Nanobody variants against a corrinoid adenosyltransferase

The starting design is a 118-residue nanobody (VHH) that sits on a mostly helical patch of a corrinoid adenosyltransferase from Pseudomonadota. All structures and outcomes here are computed predictions, and none has been tested at the bench.

Target sequence: MDSTPHHQQGIAMSSRKDEKTRINRVITRTGDDGQTGLADGSRVAKDHPRIEALGSLDELNSALGVLRAHPLDEDLDRLIENLQQWLFDIGGELAIPATATLTDAELVEIESQADLINAELPPLKEFVLPGGNADAAWCHHCRTVARRAERRLVTLAAEEKVNPVSLAILNRLGDLLFIMARLINLRAETPESQWVRREDR

Starting nanobody: EVQLVESGGGLVQPGRSLTLSCAASGFSIIRYAMGWYRQAPGKQRELVAAITSLIITYADSVKGRFTISRDNAKNSIYLQMNSLRPEDTALYYCAAGKKLRGNKADYWGQGTQVTVSS

Numbering runs sequentially along each chain, with no antibody scheme. CDR2 supplies the center of the interface: its Leu54 rests against target Asp75, Leu76 and Ile117, and its Ile55 against target Asp75 and Arg78. In the same loop, Thr52 hydrogen bonds to target Asp75, and Ser53 to target Arg187. From CDR1, Arg31 forms a salt bridge with target Glu189 and a hydrogen bond to the backbone of target Arg187. Target Glu120 lies against binder Ile30 and Ser53, pairs with framework Arg70 and hydrogen bonds with framework Asn72.

Step 1, Ile55Thr, gives a poorer predicted binder than the start. The CDR2 isoleucine lies against target Asp75 and Arg78, whereas the threonine variant cannot be placed reliably. A smaller, more polar side chain may cover the carbon portions of those charged residues less well.

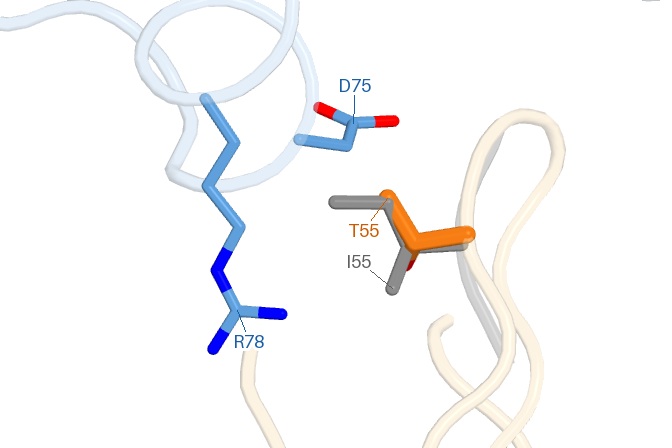
Ile55Thr beside target Asp75 and Arg78, with the old side chain in gray, the new one in orange and target residues in blue. Each close-up shows one of several predicted models, with close polar atoms joined by dashes; the discussion ignores those that don't recur across predictions.

Step 2, Ile30Phe, is a predicted loss. The CDR1 isoleucine leans on target Glu120, and with phenylalanine no dependable binding position emerges. Both residues are hydrophobic, so the bulk or shape of the ring is the likelier problem.

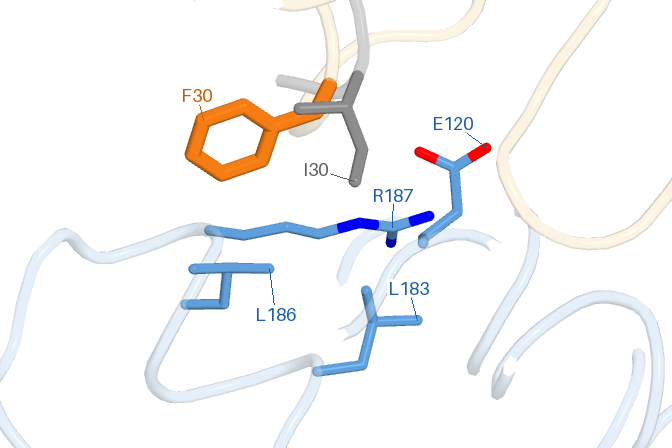
Ile30Phe with target Glu120, Leu183, Leu186 and Arg187.

Step 3 combines Arg31Ser/Ser53Asp/Arg101Leu and is a poorer predicted binder. It removes the arginine that pairs with target Glu189, puts an acid where serine touches target Glu120, and replaces a CDR3 arginine that only grazes target Glu74. A lost salt bridge and repulsion between acids are both plausible causes, but the modelled complex is uncertain and the mutations cannot be judged separately.

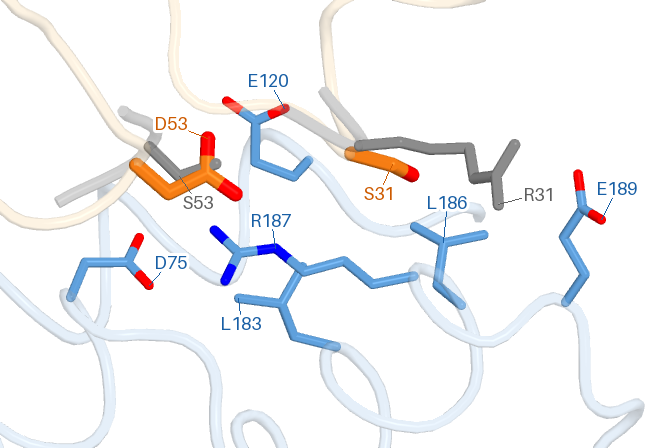
Ser53Asp and Arg31Ser, laid onto the earlier design's pose, near target Glu120, Arg187 and Glu189.

Step 4, Ile55Ser/Lys99Arg/Asn103Gly, brings a predicted loss. In the starting CDR3, Lys99 just brushes target Glu74 and Asn103 has no lasting partner, so binder Ile55 has the most contact to lose. The variant's placement is unreliable. Its result agrees with the earlier threonine at position 55, although the CDR3 mutations could also contribute.

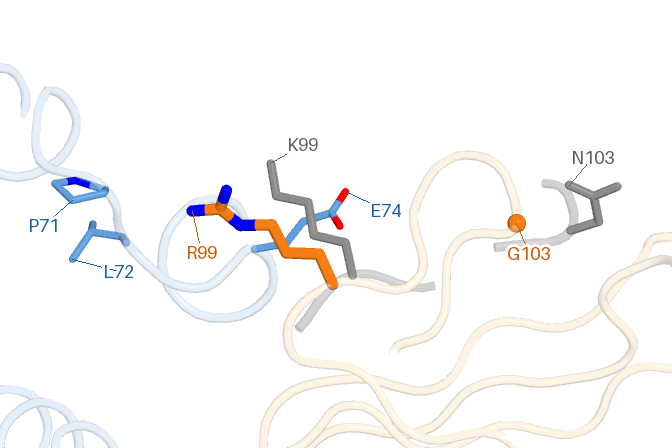
Lys99Arg and Asn103Gly, laid onto the earlier design's pose, with target Pro71, Leu72 and Glu74.

Step 5, Arg31Leu/Ser53Asp/Ile55Leu, yields a poorer predicted binder. Leucine cannot reproduce the polar links from binder Arg31 to target Arg187 and Glu189, aspartate again replaces the serine beside target Glu120, and binder position 55 changes shape. There is no trustworthy complex to inspect, but the overlap with step 3 suggests that these acidic target residues disfavor a more negative binder surface.

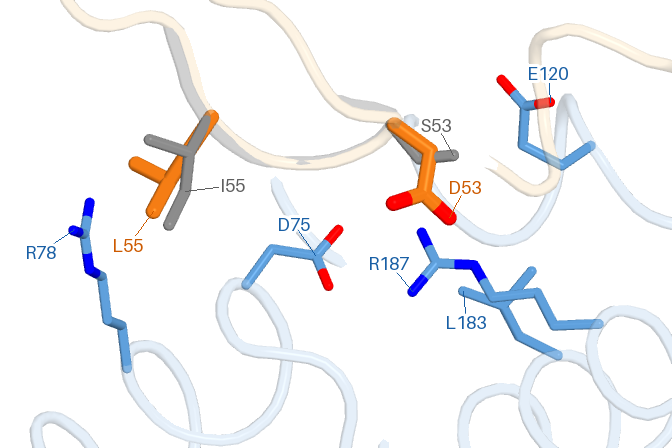
Ile55Leu and Ser53Asp, superimposed on the earlier design's pose, near target Asp75, Arg78 and Glu120.

Step 6, Ile30Thr/Lys98Arg/Arg101Lys, is a predicted loss. Both CDR3 swaps preserve charge where contact is marginal: binder Lys98 skims target Asp73 and Arg187, and binder Arg101 skims target Glu74. Threonine shrinks the hydrophobic side chain facing target Glu120. That may matter, but the variant docks without certainty and no single cause is isolated. The start is still the current lead.

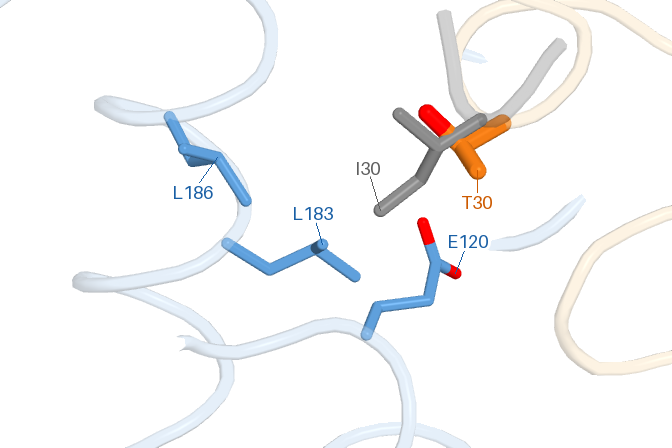
Ile30Thr with target Glu120, Leu183 and Leu186.

Step 7, Thr57Asp, gives a better predicted binder. The CDR2 threonine has no consistent contact with the target, while aspartate forms a salt bridge with target Arg78. The benefit probably comes from giving an idle position a charge complementary to its neighbor across the interface. This variant becomes the current lead.

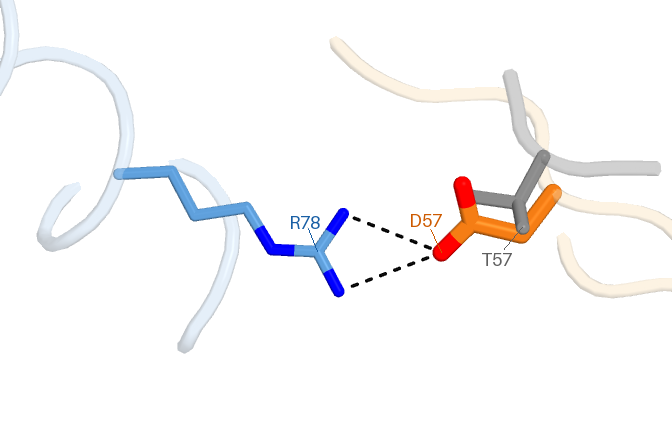
Thr57Asp and target Arg78.

Step 8, Arg101Ser, is a predicted gain. In the current lead, this CDR3 arginine comes near target Arg78, bringing positive charges together. Serine makes no persistent contact in the new model, so relief of repulsion is the likely explanation. Removing an unfavorable neighbor can evidently help without adding a bond. Ser101 joins Asp57 in the current lead.

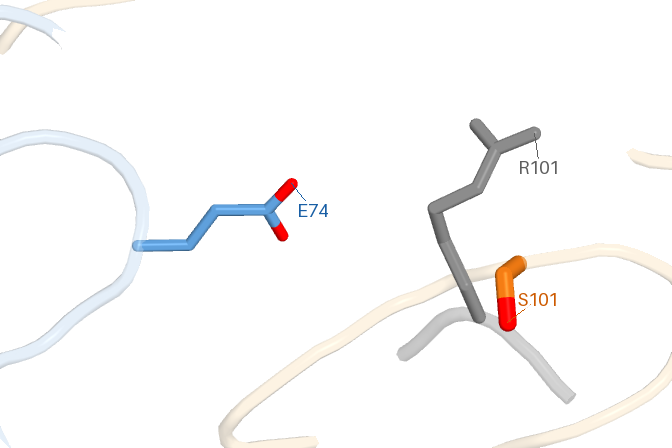
Arg101Ser and target Glu74.

Step 9, Leu54Ile, produces a poorer predicted binder. Leucine touches target Asp75, Leu116 and Ile117. Isoleucine gives up target Leu116, adds target Leu76, Leu79 and Leu183, and hydrogen bonds through its backbone to target Gln113. Binder Ser53 also reaches target Leu183, but binder Lys98 loses the salt bridge it makes with target Asp73 in the current lead. That loss may outweigh the broader hydrophobic contact, and the mutation is not kept at this step.

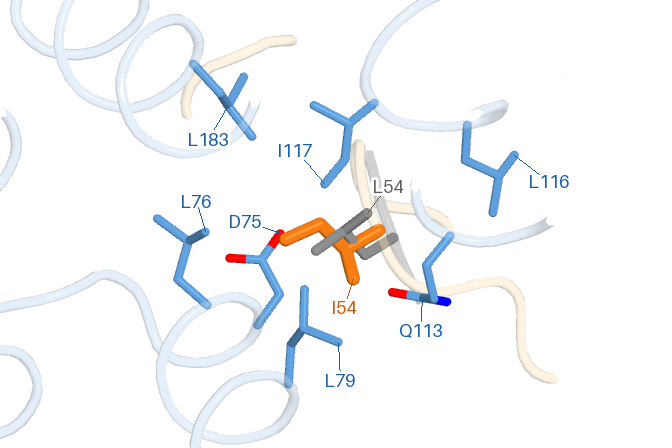
Leu54Ile among target Asp75, Leu76, Leu79, Gln113, Leu116, Ile117 and Leu183.

Step 10, Thr52Ala, is a predicted loss. Alanine still touches target Asp75 but lacks the hydroxyl that hydrogen bonds to it. The backbones of binder Ser53 and Leu54 pick up hydrogen bonds to the same aspartate, apparently without making up the difference. This suggests that the hydroxyl itself is useful here.

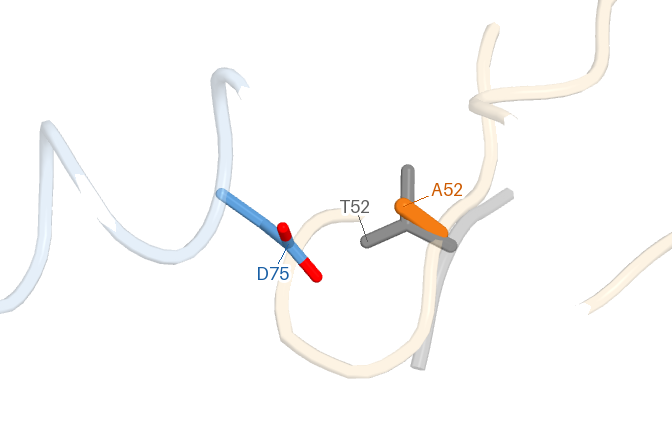
Thr52Ala and target Asp75.

Step 11, Ala33Leu/Thr52Ser/Leu54Ile, gives a far better predicted binder. In CDR1, leucine reaches target Asp75, where alanine makes no regular contact. Serine keeps the hydrogen bond to that aspartate while shedding threonine's packing against it. Isoleucine makes the same contacts as in step 9, including those to target Leu76, Leu79, Ile117 and Leu183. CDR3 also engages, with Lys98 lying against target Asp73 and the backbones of binder Lys98 and Leu100 bonding to target Glu74. Binder Ile30 and Ser53 give up hydrogen bonds to target Arg187.

Since Leu54Ile alone is a predicted loss, the improvement needs at least one of its companions. Perhaps the smaller serine leaves room for the larger leucine around target Asp75, but this step cannot apportion the credit. All three mutations enter the current lead.

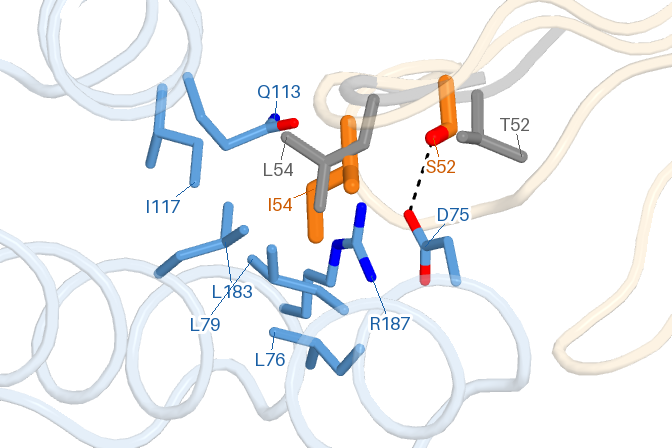
Leu54Ile and Thr52Ser with target Asp75, Leu76, Leu79, Gln113, Ile117, Leu183 and Arg187.

Step 12, Leu100Asn, is a large predicted loss. Either CDR3 residue bonds through its backbone to target Glu74, so the local contact does not explain the result. Farther away, binder Arg31 loses its salt bridge and packing with target Glu189, and binder Leu33 leaves target Asp75. Arg31 pairs with target Asp73 instead, and binder Ile30 and Ser53 regain their bonds to target Arg187. The leucine may indirectly support how the loops are seated.

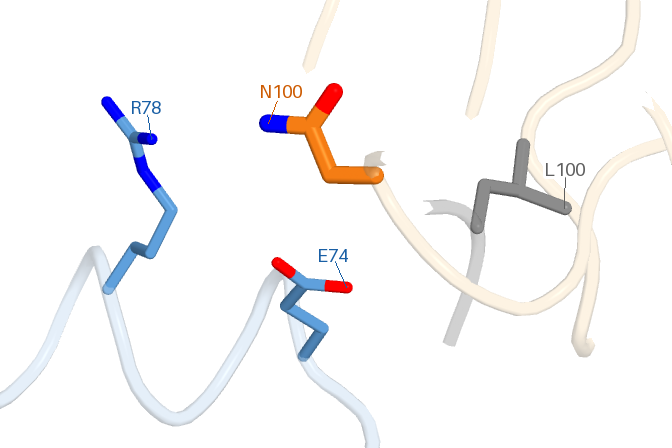
Leu100Asn with target Glu74 and Arg78.

Step 13, Lys99Arg, leaves predicted binding essentially unchanged. Both side chains are long and positively charged, and both rest against target Glu74, which probably explains why this CDR3 position accepts either. The current lead keeps its lysine.

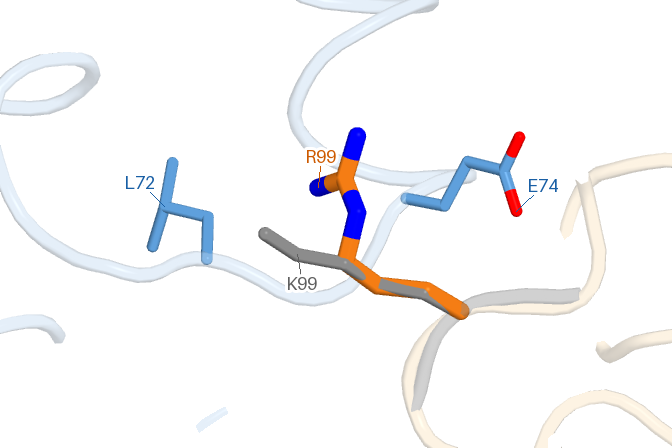
Lys99Arg with target Leu72 and Glu74.

Step 14, Ser52Asp/Ser53Glu/Leu100Arg, is a far poorer predicted binder. In the current lead, the CDR2 serines hydrogen bond to target Asp75 and Glu120 respectively, and Ser53 also touches target Leu183. The mutations would set an acid opposite each of those acids, and the variant finds no convincing position. Repulsion is a reasonable inference, although replacing binder Leu100, costly by itself in step 12, may share the blame.

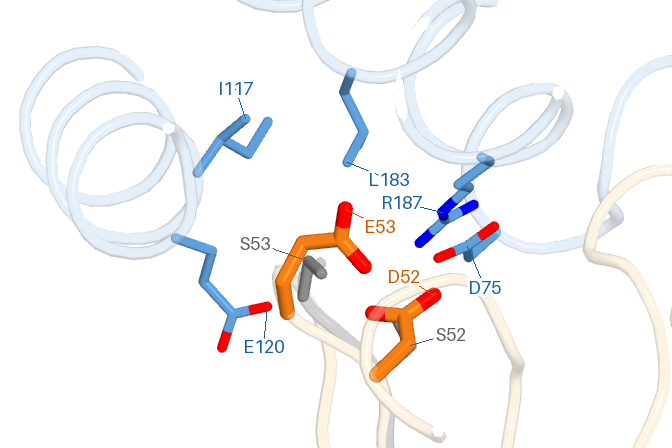
Ser53Glu and Ser52Asp, laid onto the earlier design's pose, with target Asp75, Ile117, Glu120, Leu183 and Arg187.

Step 15, Leu33Val, brings a large predicted loss. The shorter valine no longer holds contact with target Asp75. Binder Ile55 also parts from that aspartate, and binder Arg31 from target Glu189. New contacts from binder Ile30 to target Leu183 and Arg187, and from binder Ile56 to target Leu116, do not appear to compensate. As neither alanine nor valine makes the contact, leucine's reach seems important.

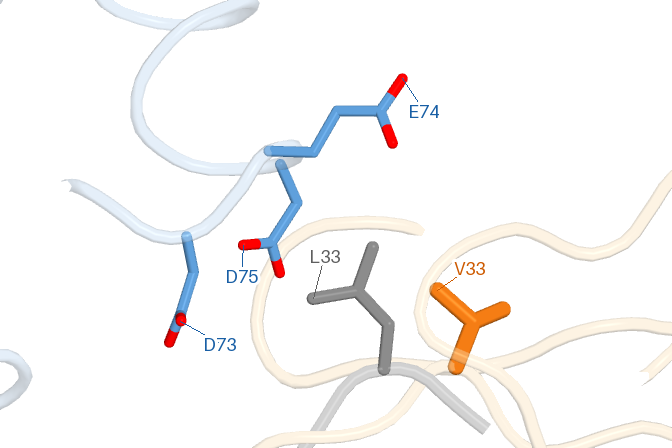
Leu33Val with target Asp73, Glu74 and Asp75.

Step 16, Ser52Arg, gives a much poorer predicted binder. Serine hydrogen bonds to target Asp75, and although arginine could in principle form a salt bridge there, the variant has no reliable fit. The likely obstacle is size: a complementary charge is of little use if the side chain carrying it has no room.

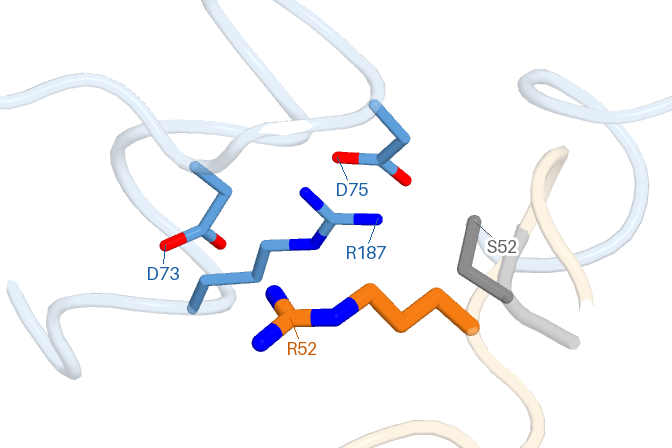
Ser52Arg with target Asp73, Asp75 and Arg187.

The best design of the series is the step 11 variant, which differs from the start by Ala33Leu/Thr52Ser/Leu54Ile/Thr57Asp/Arg101Ser. It is a far better predicted binder than the starting nanobody, and its interface is modelled with confidence.

Final nanobody: EVQLVESGGGLVQPGRSLTLSCAASGFSIIRYLMGWYRQAPGKQRELVAAISSIIIDYADSVKGRFTISRDNAKNSIYLQMNSLRPEDTALYYCAAGKKLSGNKADYWGQGTQVTVSS

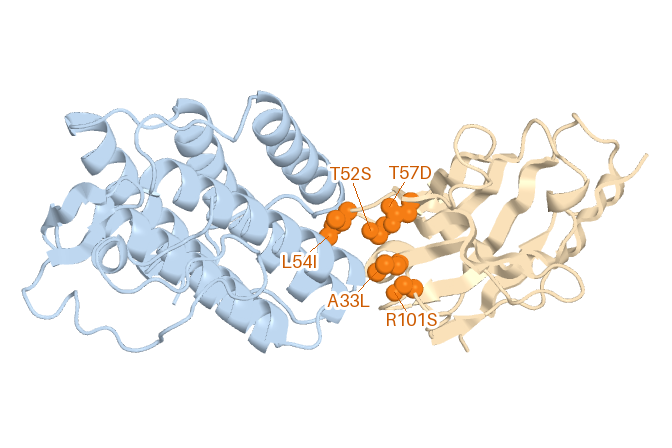
The whole final complex, with the target in pale blue, the binder in pale orange and side chains that differ from the start as orange spheres.

Against this target, the predictions favor a hydrophobic center surrounded by matched charges. Binder Ile54 supplies the center, against target Leu76, Leu79, Ile117 and Leu183, although it is part of a predicted gain only alongside Leu33 and Ser52. Around target Asp75, the favored binder residues are a leucine at 33, a small hydroxyl side chain at 52 and an isoleucine at 55. At the rim, binder Arg31, Asp57, Arg70 and Lys98 pair with target Glu189, Arg78, Glu120 and Asp73 respectively, while binder Ser53 and Asn72 hydrogen bond to target Glu120. CDR3 holds target Glu74 largely through its backbone, and does best with lysine or arginine at 99, leucine at 100 and serine at 101, which also bonds to that glutamate in the final model.

The predictions disfavor an aromatic ring at binder position 30, a shorter side chain at 33, alanine or arginine at 52, small polar residues at 55, polar replacements at 100, and an arginine at 101 near target Arg78. Acids at binder positions 52 and 53 and removal of binder Arg31 also look unfavorable, though that evidence comes only from combined mutations.